The target is a plasmid stabilization protein from Lachnospiraceae.

Target sequence: MEIVYSKQAVKDLKSIQKQEAIKIMEQIAKLPLGDVKALQGSEGQRYRLRVGRYRALFYYLENDIIIYKVAPRSKIYKGDYL

Starting minibinder sequence: QEEEEEELERELRGLSREERERMLDRMMDAVLRIMYRRAEEERRRRGREREDEPVGRFSRRETARFASLLSRTVRVMQRIEEEEEEEEQQ

The two are predicted to dock like this:
Amino acid sequence: MEIVYSKQAVKDLKSIQKQEAIKIMEQIAKLPLGDVKALQGSEGQRYRLRVGRYRALFYYLENDIIIYKVAPRSKIYKGDYL
Amino acid sequence: QEEEEEELERELRGLSREERERMLDRMMDAVLRIMYRRAEEERRRRGREREDEPVGRFSRRETARFASLLSRTVRVMQRIEEEEEEEEQQ
């Protein structure tokens, strides 16, 4: 199982305060462990990992974990997981 | 490896607050640059592999190693900050 960061997720992490981004990366490295919840979606199951006020959105692809967005809860919209 | 960890901690204690922040920034940039290697390869990404998602990978070992290094650095910096706060406790 590998962890893959999308271009958007890397961009997100660069825009977050460094200490918070590092905490997020640390928790991502422990996936699938952590504060994980499944999100409702139209195709392909999506998940979020909570790290403080941030969420890392991810899905599985052939046993790999794909991180495709990292943002505060207030910036997570239905379009991000539908 | 133990010497590298001790050297890192000693180096952090010998730096000013600004220098420590700069070191952390450089470490973050290095990790993100590795991740961006795939993104730059996809700069003209029109091939629809997964809209705006590069197909890149970190091994579990590399991911854990990066996270551990960054986390340890943050923890040492926090301890130094706490020591500075205790100095003001009077």

All structures and binding changes described here are computed predictions, and none has been checked by measurement.

Trial 1 makes the replacements E53D+P54A in the starting binder, our first template. This form is predicted to perform on a par with it, so the template stays. Both loop residues only graze the target, E53 at K7 and P54 along V4 to S6, and their replacements make no lasting contact. There was probably little to lose.

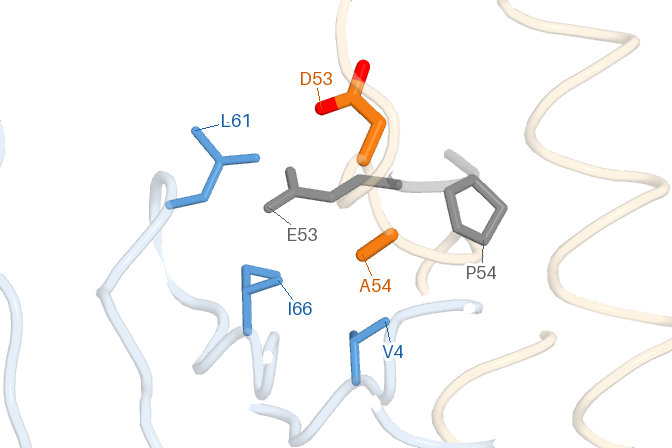
E53D+P54A near target V4, L61 and I66, with the old binder laid onto the new pose (old side chains gray, new ones orange, target residues blue). These views use one predicted model apiece and draw its polar contacts as dashes; the text counts only contacts that most of the models share.

Trial 2 tries L70V, and predicted binding suffers. L70, on the binder's third helix, rests against target I22, whereas the valine variant has no reliable modelled placement. A shorter side chain may fail to reach this hydrophobic surface.

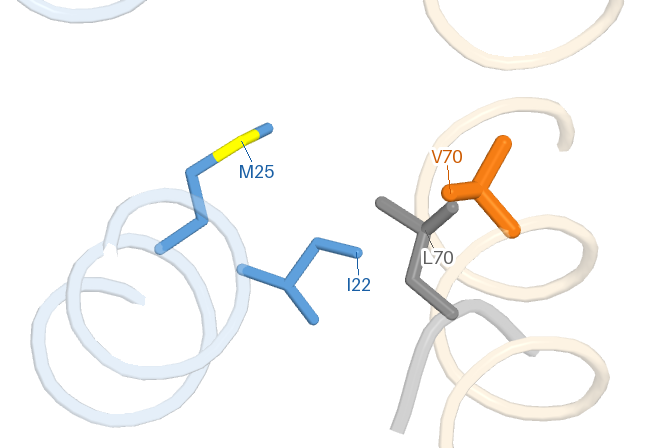
L70V beside target I22 and M25, with the variant laid onto the earlier pose.

Trial 3 combines D52E+L70F, and the takeaway is that computed binding deteriorates. Binder loop residue D52 has no stable contact, and the variant's position is again uncertain. If L70F is responsible, the site by target I22 may suit leucine better than either a smaller or a bulkier residue.

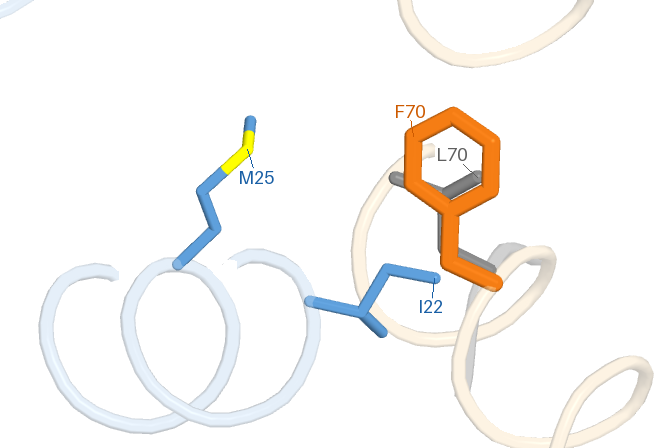
L70F beside target I22 and M25.

Trial 4 sets R57K+A67K+V74W against the template: the variant is predicted to bind more weakly. In the template, strand residue R57 forms a salt bridge with target D64, while third-helix residues A67 and V74 lie by target E26 and I22. Without a dependable model of the new complex, no single replacement can be blamed.

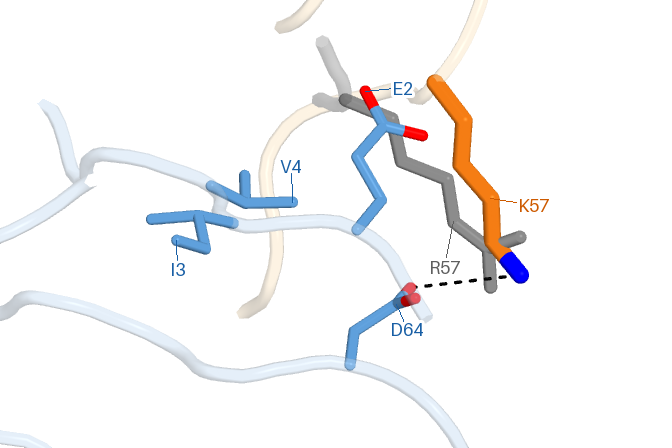
R57K with target E2, I3, V4 and D64.

Trial 5 enters L32Y, a large predicted improvement on the template. Leucine at this second-helix position leans only on target K14. Tyrosine spreads across target V10, L13, K14 and M25 and hydrogen-bonds to the L13 backbone. The ring probably fills the site more fully while its hydroxyl anchors it. Elsewhere, binder E21 gains a salt bridge with target K18. L32Y joins the template.

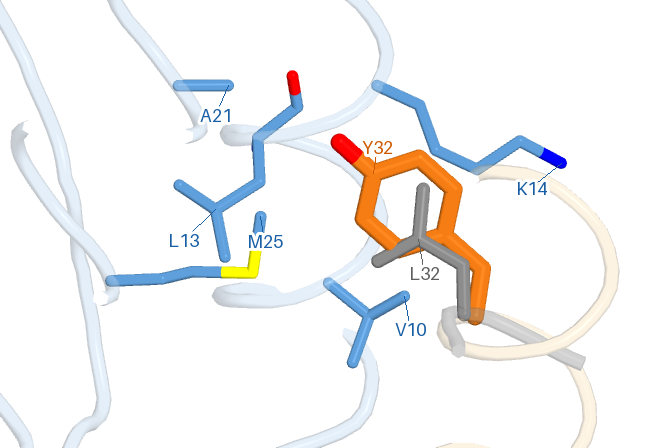
L32Y among target V10, L13, K14, A21 and M25.

Given L24N+M35F in trial 6, the variant is expected to fall far short of the template. On the second helix, L24 meets target K18, and M35 nestles against target Y5, V10 and M25. The variant cannot be placed with confidence. Asparagine offers less nonpolar surface, and a rigid ring may not fit where flexible methionine does.

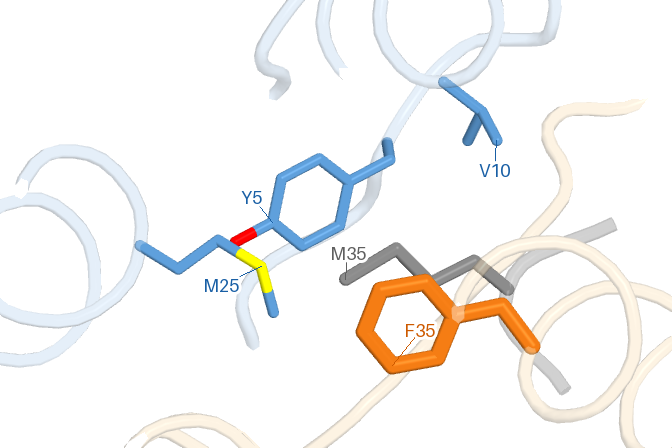
M35F near target Y5, V10 and M25.

In trial 7, the E21W form is predicted to perform worse than the template. This second-helix position trades its salt bridge with target K18 for contact with target Q19. The added bulk apparently does not repay the lost charge pairing.

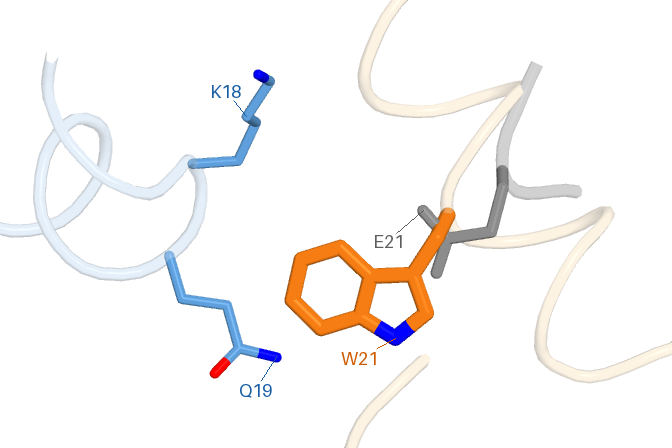
E21W beside target K18 and Q19.

Trial 8 takes A67K alone, and modelled binding suffers. Alanine sits against target E26, so lysine might seem a natural partner. Instead it only brushes target Y5, the binder shifts, and binder R57 and R60 lose polar links to target D64, A29 and L31. The spot may be too tight for a long side chain.

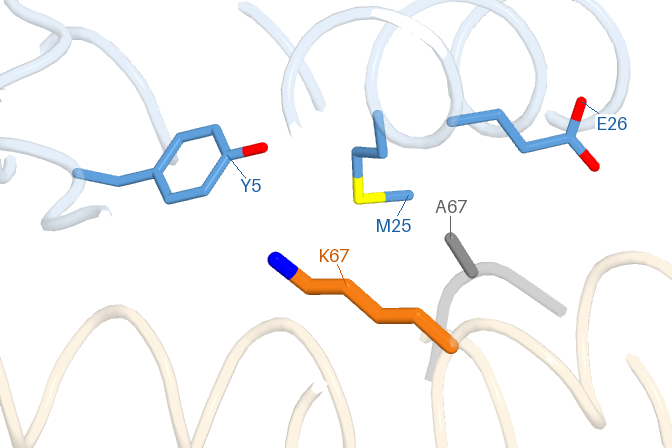
A67K with target Y5, M25 and E26.

Trial 9 brings Y36F+G56A+Q78N, and the takeaway is that predicted binding improves. On the second helix, F36 keeps tyrosine's contacts with target K7 and V10 and adds K14. In the strand, A56 bonds backbone to backbone with target Y5, where glycine had no lasting contact, perhaps because alanine is less flexible. Nearby, binder E53 now hydrogen-bonds to the backbone of target K7 and Q8. Third-helix position 78 still only skims target Q19. The credit cannot be divided, and all three replacements enter the template.

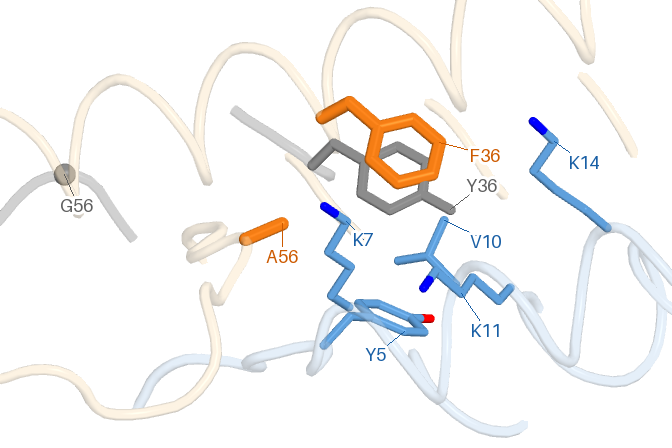
Y36F+G56A with target Y5, K7, V10, K11 and K14.

Trial 10 compares M35Y+R57E with the template: the variant is predicted to bind far more weakly. No trustworthy arrangement emerges, but the old contacts suggest reasons. R57 lies by target E2 and pairs with target D64, both of which would repel glutamate. Tyrosine may also crowd the place M35 occupies against target Y5 and V10.

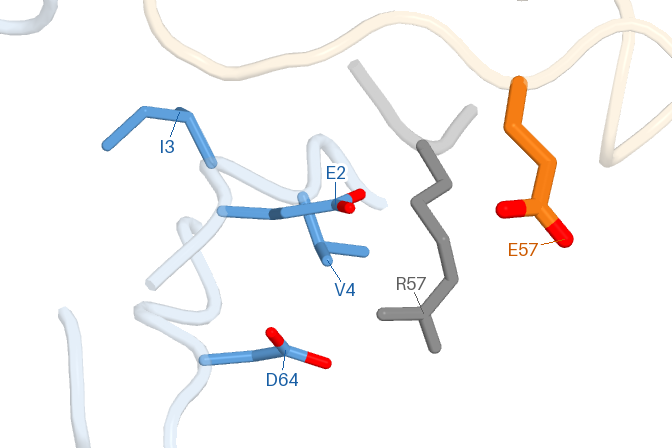
R57E near target E2, I3, V4 and D64, with the variant laid onto the earlier pose.

Trial 11 enters Y32D, a large predicted regression from the template. The ring that covers target L13 and K14 is gone, along with its hydroxyl, and the binder finds no convincing position. Short, charged aspartate seems poorly suited to a site that rewards reach and nonpolar surface.

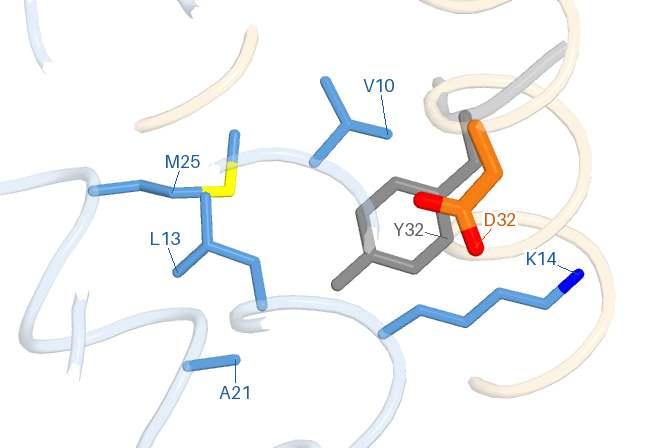
Y32D among target V10, L13, K14, A21 and M25.

Given D25K+A56V in trial 12, binding is expected to fall far below the template's. Second-helix position 25 still touches target K18, but a salt bridge becomes a meeting of like charges. V56 touches target Y5 without alanine's backbone bond, and the binder's neighboring loop loses its hydrogen bonds to target K7 and Q8. Either replacement could be costly.

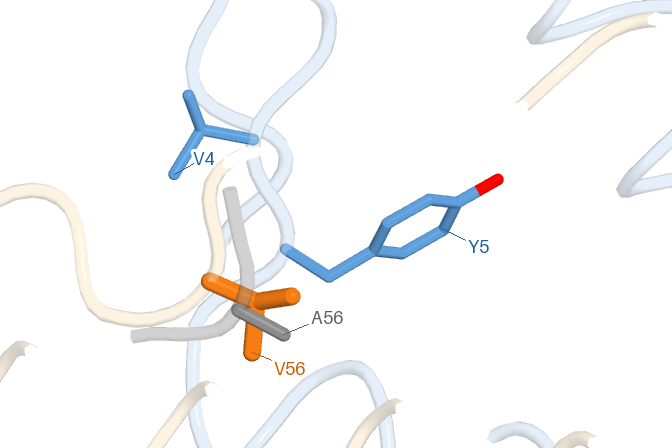
A56V beside target V4 and Y5.

In trial 13, the L24F+E53K form is predicted to perform far worse than the template. Its placement is unresolved, leaving only the old contacts as clues. Phenylalanine may be too bulky where L24 meets target K18, and K53 puts a positive charge where glutamate bonded to the backbone of target K7 and Q8.

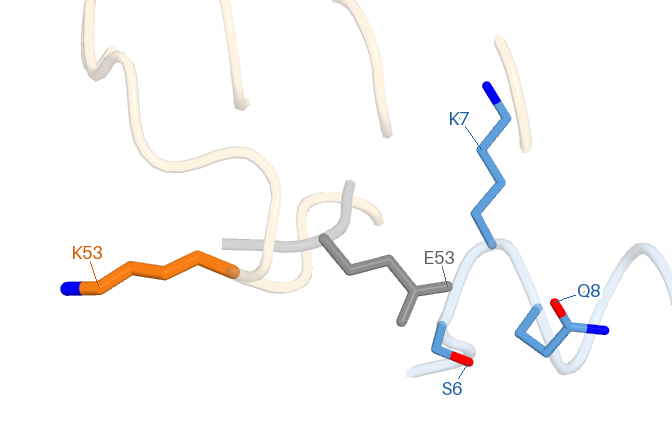
E53K near target S6, K7 and Q8, with the variant laid onto the earlier pose.

Trial 14 tries L24M+E53K+R57K, and computed binding suffers greatly. M24 still meets target K18, and K57 preserves the salt bridge with target D64, but K53 lets go of target K7 and Q8. That makes E53K the likeliest cause, although it is not tested alone.

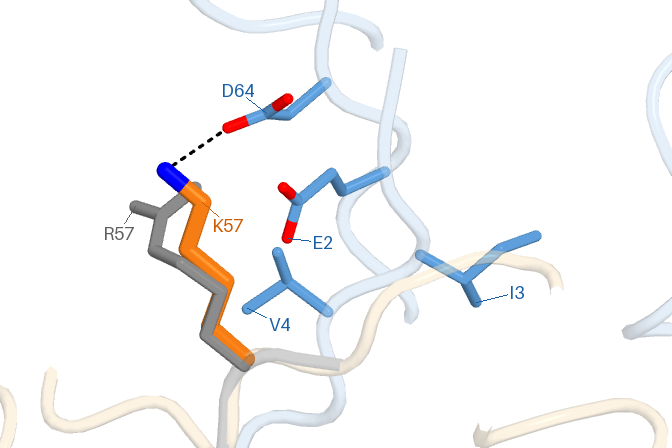
R57K alongside target E2, I3, V4 and D64.

Trial 15 makes the replacement S71K, and the takeaway is that predicted binding deteriorates sharply. On the third helix, serine's hydrogen bond to target E26 becomes a salt bridge, which looks attractive locally. However, binder E53 and P54 lose their hydrogen bonds to the target backbone at K7 and Q8. Accommodating lysine may cost more elsewhere than the new pairing earns.

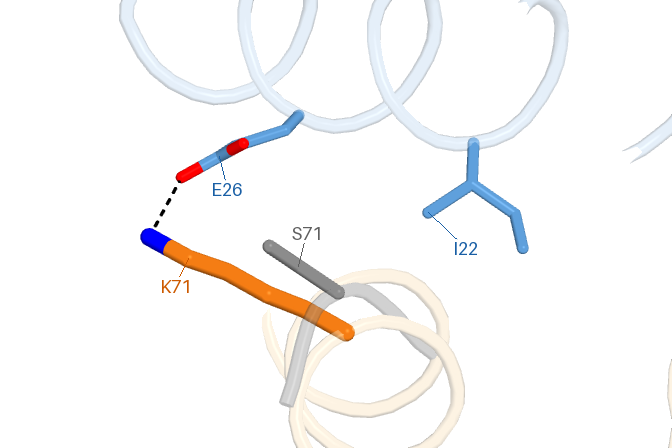
S71K beside target I22 and E26.

Trial 16 sets D52E+F66M against the template: the variant is predicted to bind more tightly. Loop position 52 has no lasting contact before or after, and third-helix M66 gives up phenylalanine's contact with target M25. The contacts do not explain the gain. Both replacements are carried forward.

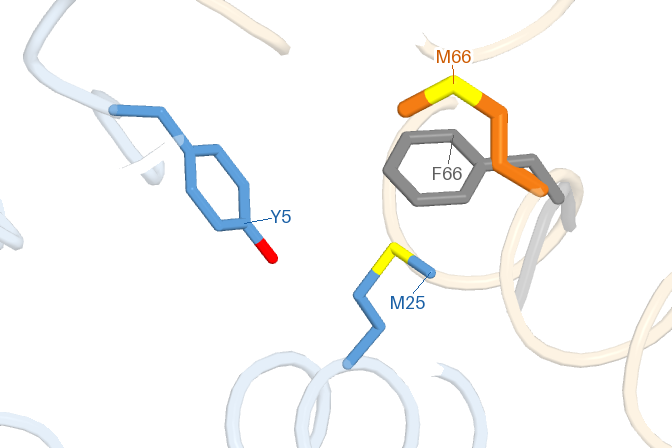
F66M near target Y5 and M25.

Trial 17 enters R60V+S71A, a large step back in predicted binding. R60, on the third helix, hydrogen-bonds to the backbone of target A29 and L31. Valine's side chain cannot do so and lies against target I3 and V4, while A71 settles on target E26, which serine only grazes in this template. The binder shifts, and its P54 loses the backbone bond to target K7, suggesting that arginine helps hold the alignment.

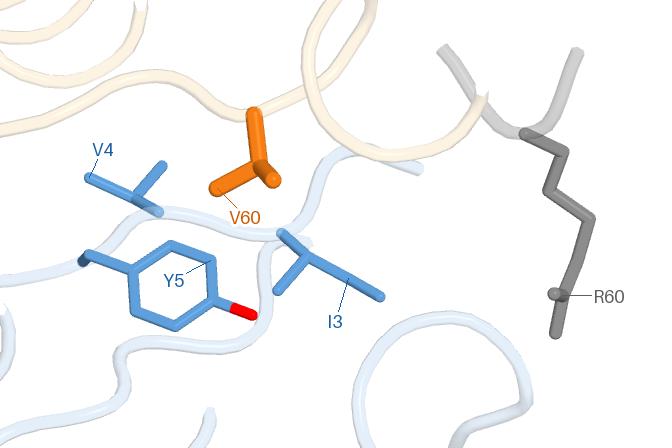
R60V with target I3, V4 and Y5, with the old binder laid onto the new pose.

Given E53I+V74A in trial 18, the variant is expected to fall short of the template. Isoleucine loses glutamate's hydrogen bonds to target S6 and Q8, and alanine hardly reaches target Q19, where valine rested. Both losses plausibly contribute.

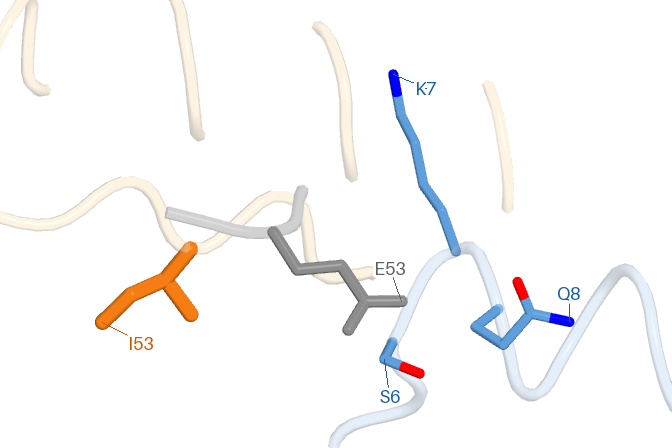
E53I near target S6, K7 and Q8.

In trial 19, the P54A+V55Q form is predicted to perform better than the template. A54 keeps proline's backbone bond with target K7, and strand residue Q55 lies on target V4 as valine did. The new feature is a salt bridge from binder E51 to target K7, possibly allowed by a rearranged loop. P54A brought no evident gain in trial 1, so V55Q or the changed surroundings may matter. Both replacements are kept.

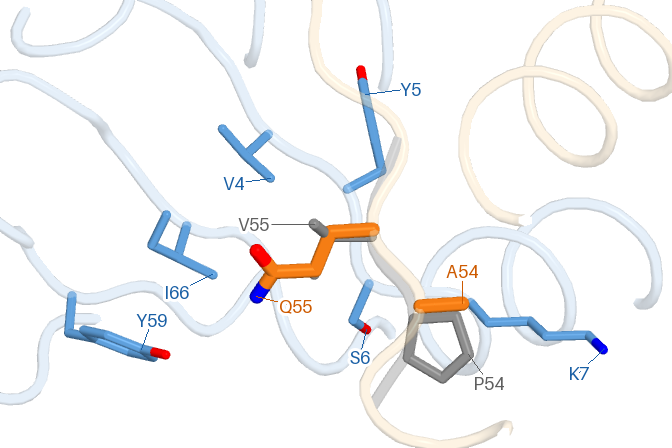
P54A+V55Q with target V4, Y5, S6, K7, Y59 and I66.

The best design overall carries L32Y+Y36F+D52E+P54A+V55Q+G56A+F66M+Q78N. It is predicted to bind far better than the starting binder, through a confidently modelled interface.

Final sequence: QEEEEEELERELRGLSREERERMLDRMMDAVYRIMFRRAEEERRRRGREREEEAQARFSRRETARMASLLSRTVRVMNRIEEEEEEEEQQ

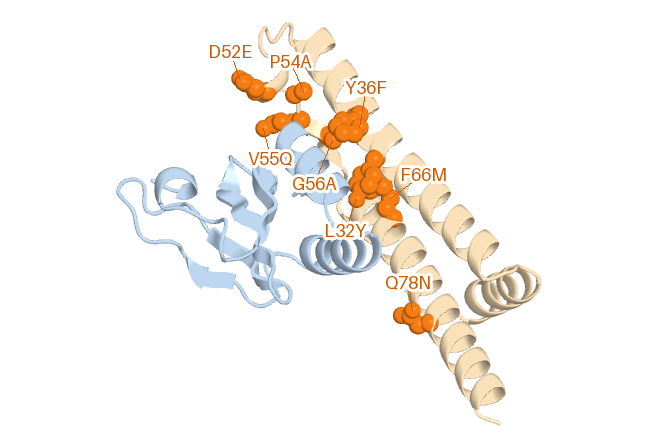
The whole final complex, with the target pale blue, the binder pale orange and side chains that differ from the start as orange spheres.

For this target, the predictions favor a binder that combines nonpolar helix faces with a strand paired to the target's backbone. The clearest preference is tyrosine at binder position 32, covering target L13 and K14 and bonding to the L13 backbone. Binder M28, M35, F36 and L70 supply hydrophobic side chains for target Y5, V10, I22 and M25. Binder A54, A56 and F58 make backbone bonds with target K7, Y5 and I3.

Around this core, the models prefer acidic residues at binder positions 21 and 25 facing target K18, and at 51 and 53 near target K7. They also favor a positive residue at binder position 57 for target E2 and D64, arginine at 60 for the backbone of target A29 and L31, and small residues at 67 and 71.

The predictions argue against reversing those charges, putting aspartate at 32, or exchanging leucine at 70. They also disfavor lysine at 67 or 71: even with acidic target E26 nearby, it comes with lost bonds elsewhere in the interface.